# Fitting a helical minibinder to the response regulator DivK

The surface this binder covers belongs to the polar-differentiation response regulator DivK from Cytophagales, or possibly one domain of it. At its centre is a helix that exposes isoleucine and leucine side chains, flanked by charged residues. An aspartate-rich patch lies near one end of that helix, and a proline-containing loop runs alongside.

Target sequence: MSQEKINRVMLVDDDEIHSNLCYELILRAGIANTVTIFNDAEEALAYLRTGVQNPVELPDLIFLDINMPFMDGWDFLDAYEEFRPQLKKEIMLILLTSSVYKNDIEKAKQYKAVSEYIKTPISIDKLVETRNEYFKHLKTV

Starting minibinder, 94 residues: DYYYRYYYRYYRMLEYLYYLYRRFRRRRRSRDSNQSEIRRLFRRLIRLFQQFYELLRRRREGRGSGGEESRELEELIEEFEQLEEELEKLLNSD

All structures here are computed, and each effect described rests on a model's assessment of the predicted interface, with nothing measured.

Two binder helices meet the target. On helix 1, Leu14, Leu17, Tyr18 and Tyr21 cover a hydrophobic strip formed by target Ile17, Leu21 and Leu25, and Phe42 and Ile46 join them from helix 2. Binder Tyr10, Tyr11 and Tyr53 gather around target Arg28. Each step applies edits to the best design so far, called the incumbent.

## The central helix and its aromatic partners

Step 1 makes Y10F and F42L. The predicted interaction with the target suffers greatly. In the incumbent, binder Tyr10 lies against target Arg28 and hydrogen-bonds to it, while binder Phe42 covers target Ile17. The variant cannot be placed reliably, so its contacts are unknown. One edit removes a hydroxyl and the other trims a hydrophobic surface, and either loss could matter.

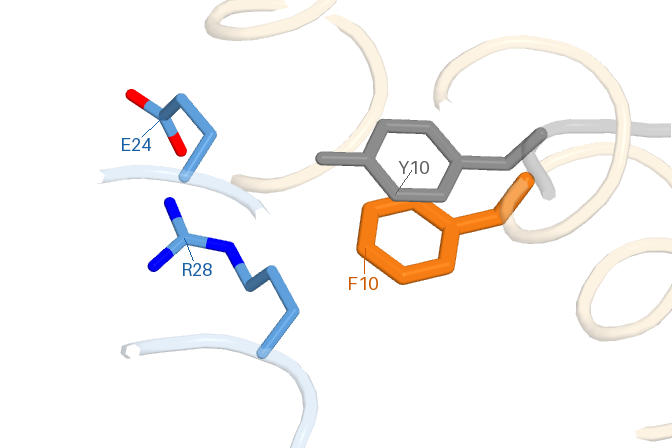
Y10F near target Glu24 and Arg28, with the old side chain gray, the new one orange and target residues blue. Each close-up shows one of several predicted models, with close polar atoms joined by dashes; a bond that most other predictions lack is treated as absent in the text.

Step 2 combines L17F, I46V and Y53V. If these edits are made, the binder is expected to bind far worse. Binder Leu17 and Ile46 originally share target Leu21, with Ile46 also meeting target Asn20, and binder Tyr53 rests on target Arg28. No dependable pose emerges afterwards. Enlarging one side chain while shortening the others may spoil the fit of the two helices against the target.

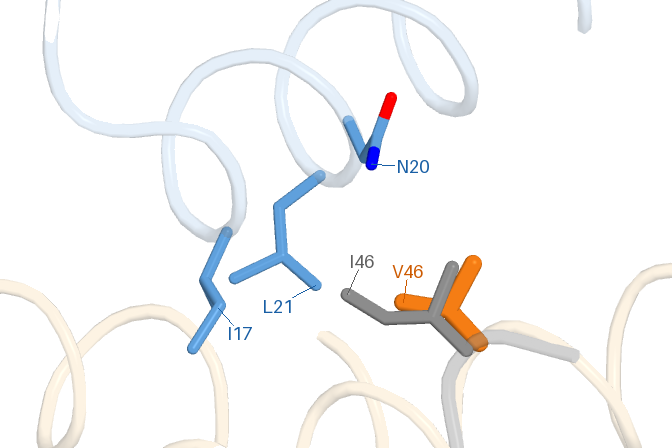
I46V, with the variant laid onto the incumbent's pose, near target Ile17, Asn20 and Leu21.

Step 3 introduces Y18L and Y21D, and the predicted affinity falls sharply. Binder Tyr18 sits between the target's helix and its Thr120 to Ile122 loop, hydrogen-bonding to target His18. Binder Tyr21 hydrogen-bonds to target Asp15 and covers Ile17, His18 and Leu21. The variant's placement is uncertain, but a carboxylate at binder position 21 would face an acid and hydrophobic neighbours, a plausible source of trouble.

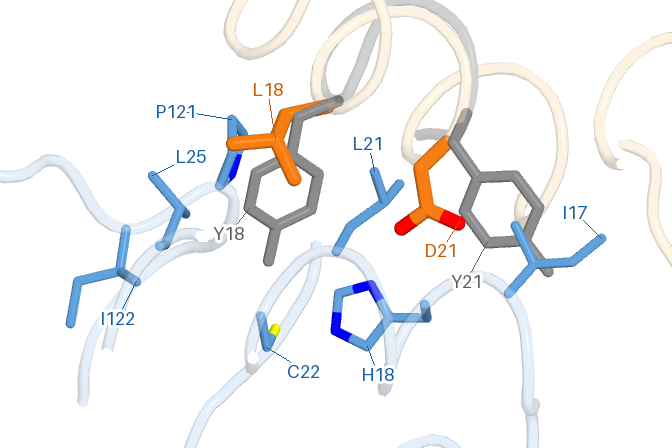
Y18L and Y21D among target Ile17, His18, Leu21, Cys22, Leu25, Pro121 and Ile122.

In step 4, the binder with Y11K and Y53H is predicted to underperform the incumbent by a wide margin. Both original tyrosines lean on target Arg28, and binder Tyr11 also reaches target Ile124. The new contacts cannot be read with confidence. Lysine would put a positive charge beside the arginine where a ring used to lie, which may be unfavorable.

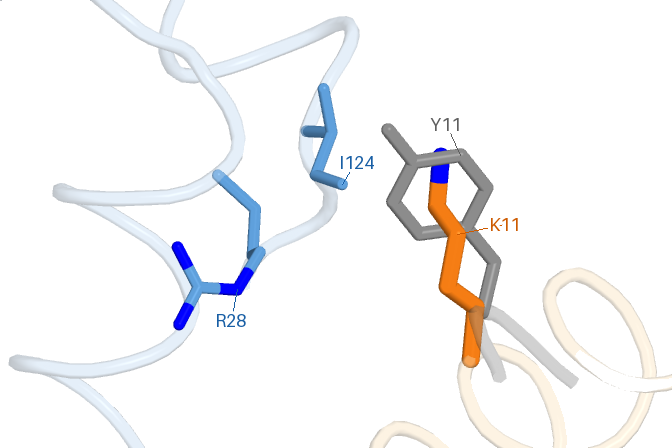
Y11K, superimposed on the incumbent's pose, beside target Arg28 and Ile124.

Step 5 compares the variant carrying Y11K and F42V with the incumbent. Its modelled binding is judged far worse, again without a trustworthy pose. The binder gives up the ring against target Arg28 and Ile124, along with the ring over target Ile17. Lysine at binder position 11 is common to this step and the previous one, though the companion edits could account for both results.

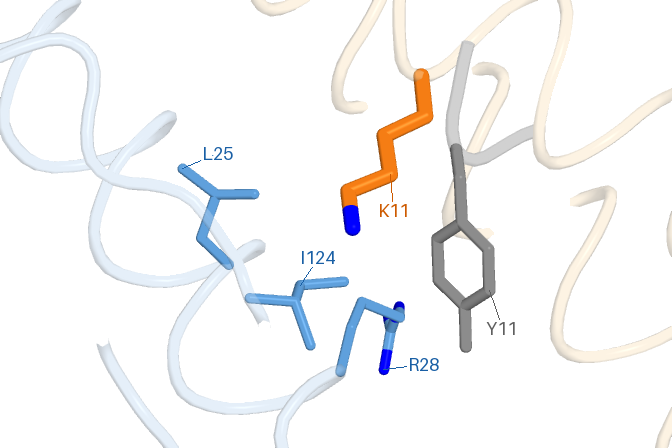
Y11K, laid onto the incumbent's pose, with target Leu25, Arg28 and Ile124.

## The proline loop and the neighbouring helix face

In step 6, the binder is altered by Y11F, R22T and Y53R. Its predicted grip is thereby tightened greatly, and all three edits pass into the new incumbent. Binder Phe11 stays against target Arg28 but leaves Ile124. Binder Arg22 had touched target His18, Ser98 and Pro121 and hydrogen-bonded to Thr120, whereas the compact Thr22 simply rests on Pro121. Binder position 53 exchanges its contact with target Arg28 for a salt bridge to Glu24.

Meanwhile binder Arg25, already paired with target Asp15, gains a salt bridge to Asp65 and a hydrogen bond to His18. Removing a long, like-charged neighbour one helical turn away may let it settle into the acidic patch, although this step isolates none of the edits.

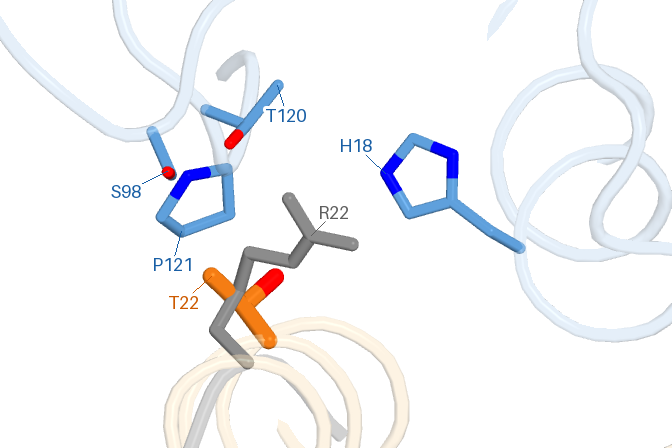
R22T near target His18, Ser98, Thr120 and Pro121.

Step 7 makes F11L and Y18F. The computed interaction suffers. Binder Leu11 still touches target Arg28. Binder Phe18 keeps the tyrosine's packing between helix and loop and adds target Thr120, but cannot hydrogen-bond to His18. The cost could come from the missing hydroxyl or from losing a flat ring against the arginine.

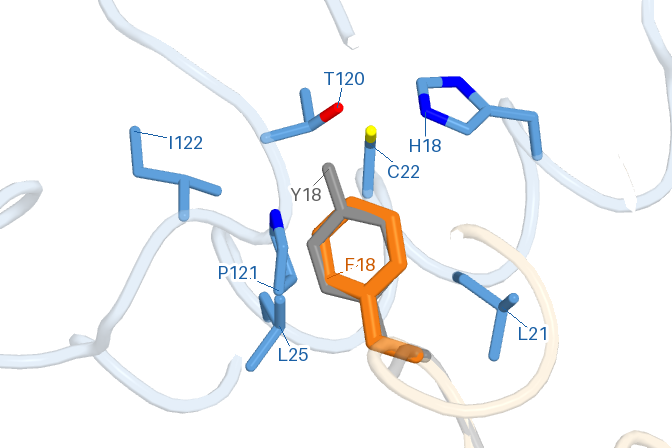
Y18F amid target His18, Leu21, Cys22, Leu25, Thr120, Pro121 and Ile122.

Step 8 brings L14I, L17Y and F42Q. With these edits, the binder is expected to bind much less well. In the incumbent, binder Leu14 lies against target Glu24 and Leu25, binder Leu17 grazes target Leu21, and binder Phe42 covers target Ile17. The variant finds no convincing pose. Altered branching, added bulk and a polar amide could each disturb this hydrophobic layer.

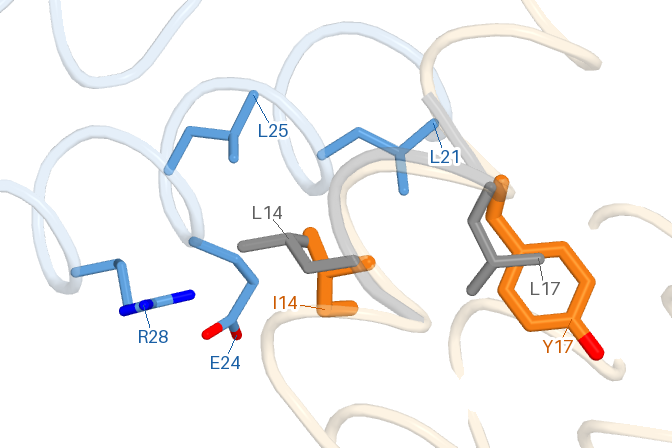
L14I and L17Y facing target Leu21, Glu24, Leu25 and Arg28.

## The acidic patch and the rim around target Glu24

With R25L and R53Y introduced in step 9, the predicted affinity holds about steady, and the incumbent stays. Binder Leu25 only brushes target Asp15, forfeiting the arginine's salt bridges and its hydrogen bond to target His18. Binder Tyr53 leaves target Glu24 and returns to Arg28. Elsewhere, binder Glu15 gains a hydrogen bond to the backbone of target Ile124.

That bond may compensate, or the salt bridges may be worth little, since charged groups must shed water to pair. Either way, the salt bridges gained in step 6 appear dispensable here.

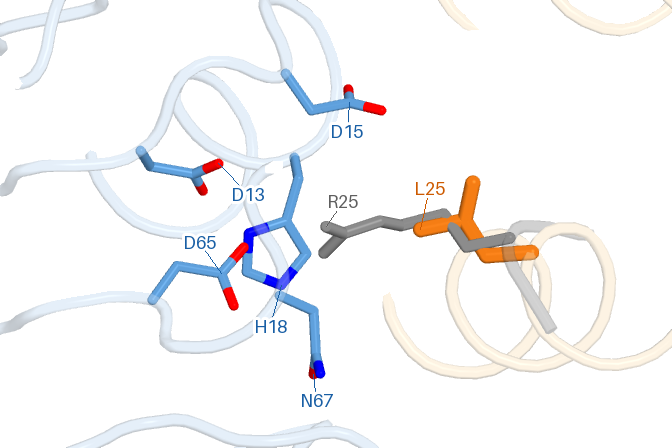
R25L beside target Asp13, Asp15, His18, Asp65 and Asn67.

In step 10, the binder with Y18L and F49L roughly matches the incumbent in predicted binding, and the edits are not kept. Binder Leu18 retains target Leu21 and Pro121 but loses the tyrosine's other contacts, including the hydrogen bond. Binder position 49 loses touch with target Glu24. New contacts may offset this: binder Tyr10 hydrogen-bonds to target Glu24, while binder Leu14 and Ile46 reach target Leu21 and Ile17, respectively.

Because the binder can manage without Tyr18, suspicion shifts toward Y21D in step 3 and F11L in step 7.

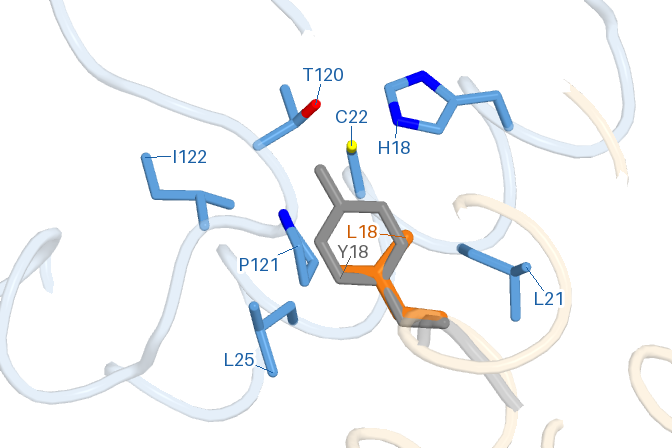
Y18L with target His18, Leu21, Cys22, Leu25, Thr120, Pro121 and Ile122.

Step 11 sets the variant with F11Y and L17R against the incumbent. Its computed binding is judged far worse. Binder Tyr11 keeps target Arg28 and adds a hydrogen bond to Glu24, while binder Gln50 loses its own bond to that glutamate. Binder Arg17 makes no lasting contact, where leucine had skimmed target Leu21. A charge at the edge of the hydrophobic layer may unsettle the binder's own packing, but the contacts alone do not explain so large a drop.

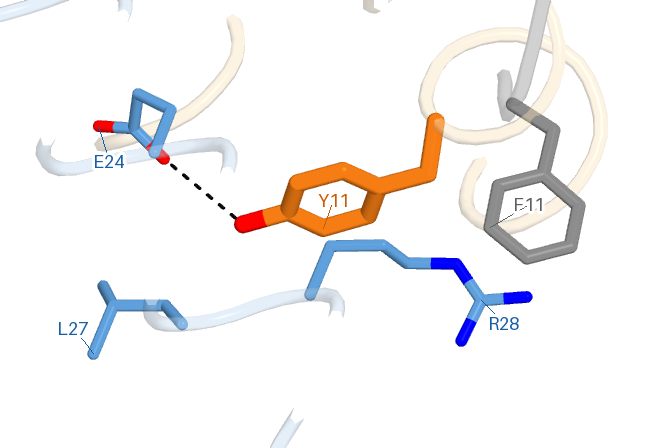
F11Y near target Glu24, Leu27 and Arg28.

Step 12 alters the binder by L17F, I46Q and F49N. Its modelled grip is loosened considerably. Binder Phe17, like leucine, scarcely reaches target Leu21. Binder Gln46 gives up Leu21 for a glancing contact with target Asn20, and binder Asn49 only grazes target Glu24, where the ring had rested. Binder Gln50 loses its hydrogen bond too. Despite added contacts from binder Tyr18 and Phe42, polar amides may be poor substitutes on this face of helix 2.

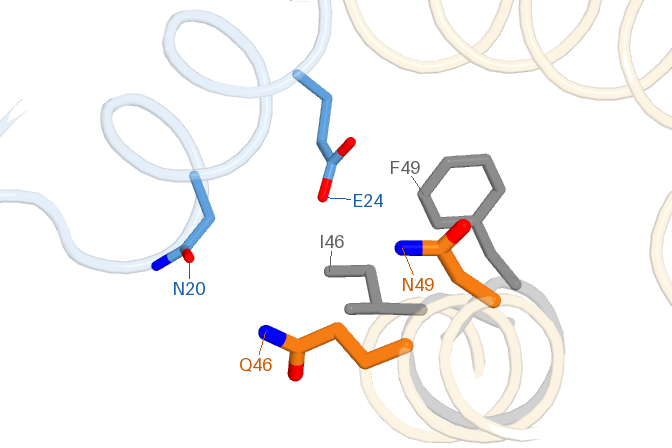
I46Q and F49N near target Asn20 and Glu24, with the old binder laid onto the new pose.

## The surface around target Asp15 and Ile17

Step 13 makes Y21D and I46T. The predicted interaction suffers heavily, and no reliable pose remains. The edits remove the tyrosine that hydrogen-bonds to target Asp15 and the isoleucine that rests on target Leu21. As in step 3, repulsion between the new aspartate and Asp15 is a reasonable inference, though the smaller, more polar threonine may contribute.

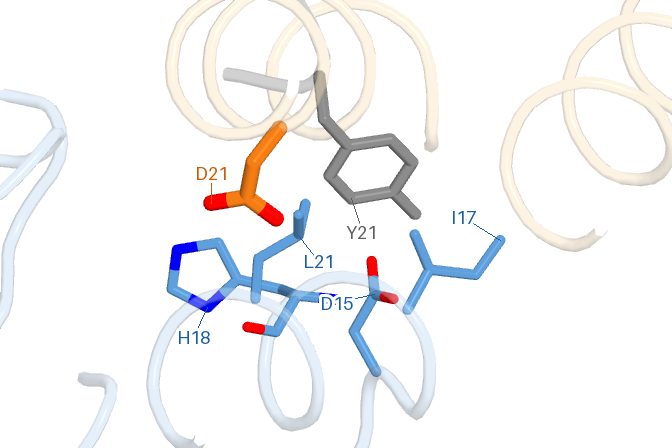
Y21D, placed on the incumbent's pose, against target Asp15, Ile17, His18 and Leu21.

Step 14 combines F11Y, Y21F and Q50R. If they are made, the binder is expected to bind about equally well, so the incumbent stands. Binder Phe21 preserves the tyrosine's packing without its hydrogen bond to target Asp15. Binder Arg50 replaces a hydrogen bond to target Glu24 with a salt bridge and also bonds to Asn20, while binder Arg39 pairs with target Asp15. These gains may balance the lost hydroxyl. Binder Tyr11 keeps target Arg28 and regains Ile124, and its tolerance here points toward L17R as the liability in step 11.

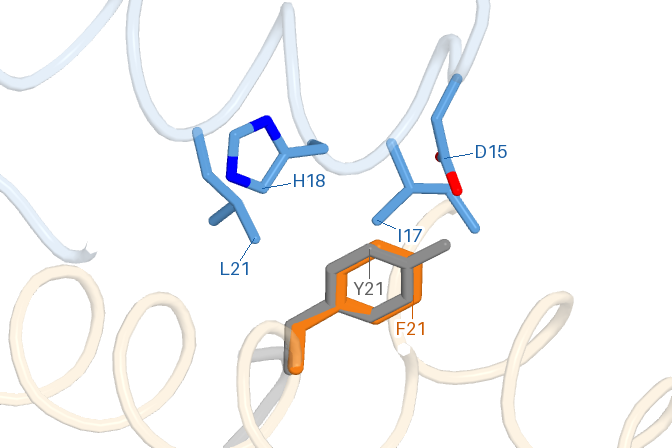
Y21F over target Asp15, Ile17, His18 and Leu21.

With Y18L, Y21N and F52M introduced in step 15, the computed affinity stays roughly level, and nothing is carried forward. Both tyrosines' hydrogen bonds disappear, yet binder Leu18 still meets target Leu21, Cys22, Pro121 and Ile122, and binder Asn21 meets target His18 and Leu21. Binder position 52 has no persistent contact before or after, and binder Glu15 again bonds to the backbone of target Ile124. Asparagine is close to aspartate in size, which suggests that charge is the greater difficulty with Y21D.

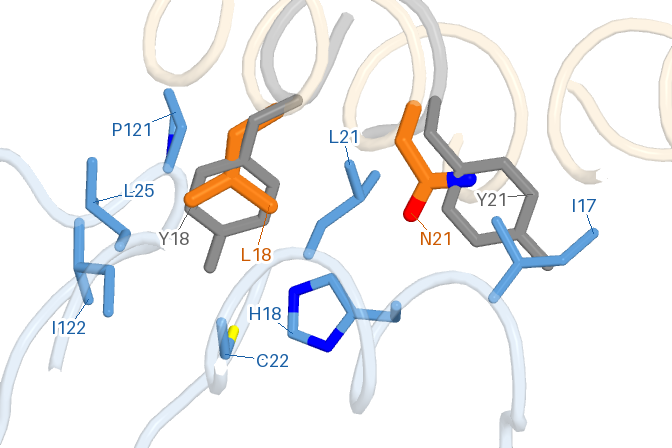
Y18L and Y21N beside target Ile17, His18, Leu21, Cys22, Leu25, Pro121 and Ile122.

In step 16, the binder with Y21T and R43N is predicted to fall far short of the incumbent. Besides replacing Tyr21, it gives up Arg43, which forms a salt bridge with target Glu16 and lies along Ile17. The variant's pose is too uncertain to interpret. Since a small neutral residue can serve at binder position 21, the cause may be threonine's branched shape, the missing arginine, or both.

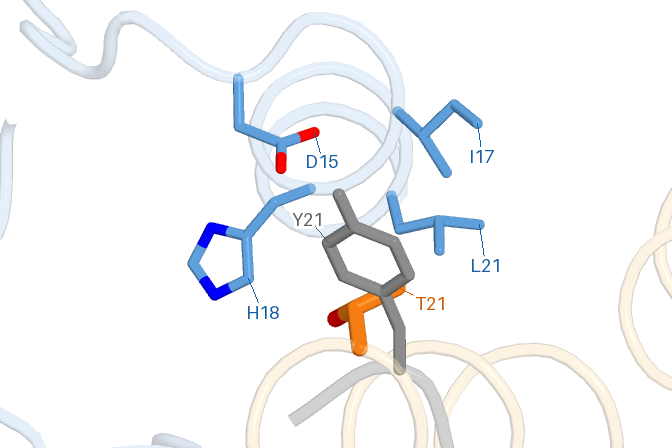
Y21T near target Asp15, Ile17, His18 and Leu21.

## The edges of the interface

Step 17 weighs the variant with Y8D and E15Q against the incumbent. Its predicted binding is judged better, and it becomes the incumbent. Binder Tyr8 had no sustained contact, whereas Asp8 forms a salt bridge with target Arg28. Binder Glu15 had skimmed target Leu25, Ser123 and Ile124, and Gln15 skims only Ile124. Nearby packing shifts: binder Phe11 gains target Glu24 and Leu25, and binder Leu14 moves from target Leu25 to Leu21. The new charge pair is an attractive explanation, but neutralizing binder position 15 may also help.

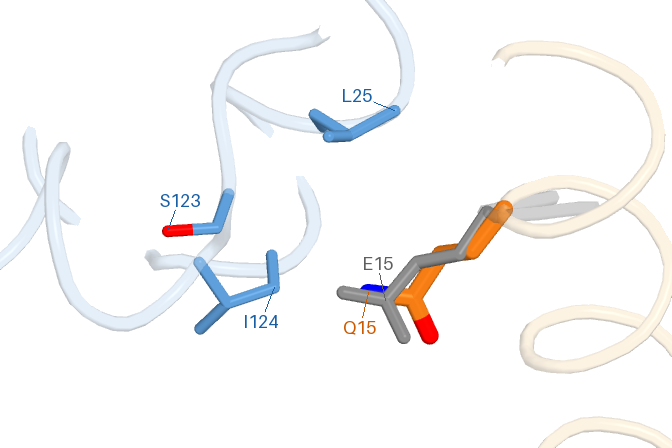
E15Q beside target Leu25, Ser123 and Ile124.

In step 18, the binder is altered by I46L and R59I. Its predicted grip is loosened. Binder Leu46 keeps target Asn20 and adds Leu21, while binder position 59 has no regular contact in either form. Farther away, binder Asp8 loses its salt bridge as binder Tyr7 and Tyr10 engage target Arg28, and binder Phe11 withdraws from target Glu24 and Leu25. A local gain seems to be outweighed by rearrangement elsewhere.

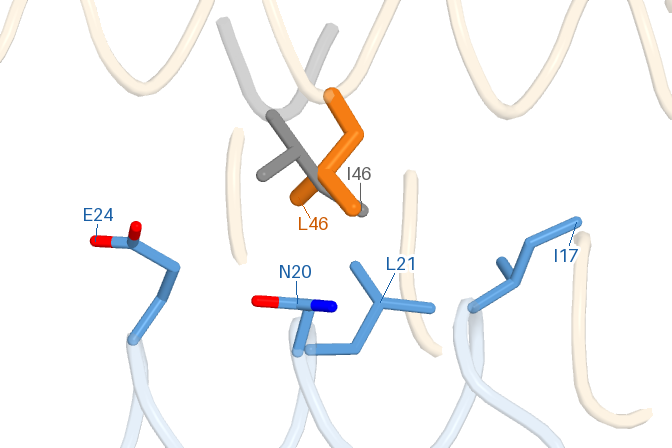
I46L facing target Ile17, Asn20, Leu21 and Glu24.

Step 19 makes R26K and Q50R. The modelled interaction suffers severely. Binder Lys26 loses the arginine's contact with target Ser98. Binder Arg50 pairs with target Glu24, which glutamine had only grazed, and hydrogen-bonds to Asn20. On helix 1, however, binder Phe11, Tyr18 and Tyr19 lose target Ile124, Leu25 and Pro121, respectively, suggesting a shift away from the loop. Q50R is tolerated in step 14, so the cause may be R26K or the different surrounding sequence.

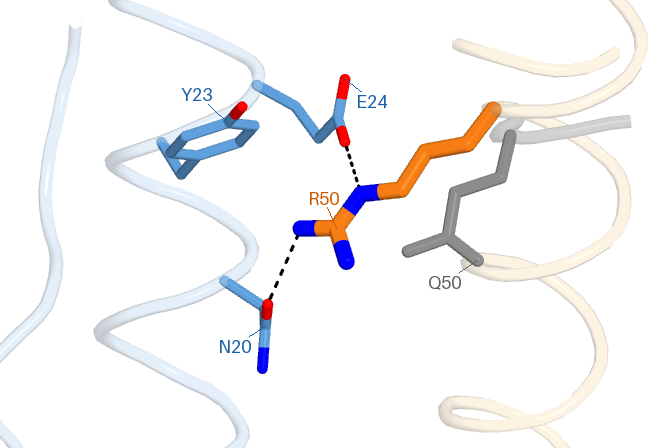
Q50R near target Asn20, Tyr23 and Glu24.

## The whole interface

The best design is the incumbent from step 17, carrying Y8D, Y11F, E15Q, R22T and Y53R. Its predicted binding is far better than that of the starting design, and its interface is modelled with confidence.

Final sequence: DYYYRYYDRYFRMLQYLYYLYTRFRRRRRSRDSNQSEIRRLFRRLIRLFQQFRELLRRRREGRGSGGEESRELEELIEEFEQLEEELEKLLNSD

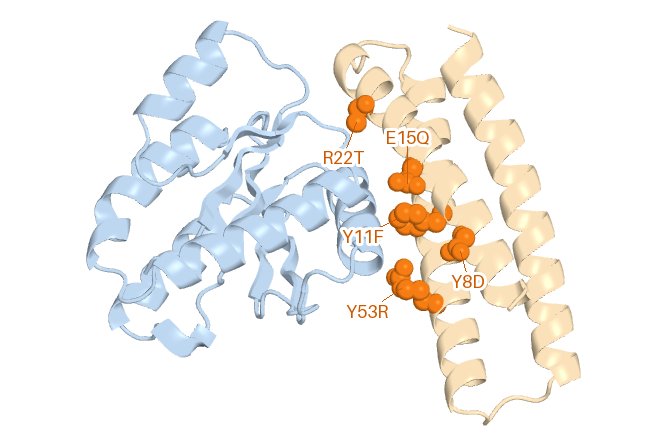
The final complex, with the target pale blue, the binder pale orange and the side chains that differ from the start as orange spheres.

The predictions favor hydrophobic cover for the target's central helix, supplied by binder Phe11, Leu14, Tyr18, Tyr21, Phe42 and Ile46, with Leu17 alongside. Every variant that changes binder position 17, 42 or 46 fares worse, though always in company with other edits. Position 11 seems to prefer an aromatic ring. In the combinations tried, position 18 accepts leucine, and position 21 accepts phenylalanine or asparagine.

Around this centre, the favored design places a compact Thr22 against the target's proline loop and Arg26 against target Ser98. It also matches charges: binder Asp8 with target Arg28, binder Arg43 with target Glu16, binder Arg53 with target Glu24, and binder Arg25 with target Asp13, Asp15 and Asp65. Of these, Arg25 and Arg53 appear replaceable.

The predictions argue against an acid at binder position 21, lysine at 11, bulky or charged residues at 17, and smaller or polar ones at 42 and 46. They favor keeping the hydrophobic layer intact and adding complementary charges at the rim where these leave the central packing in place.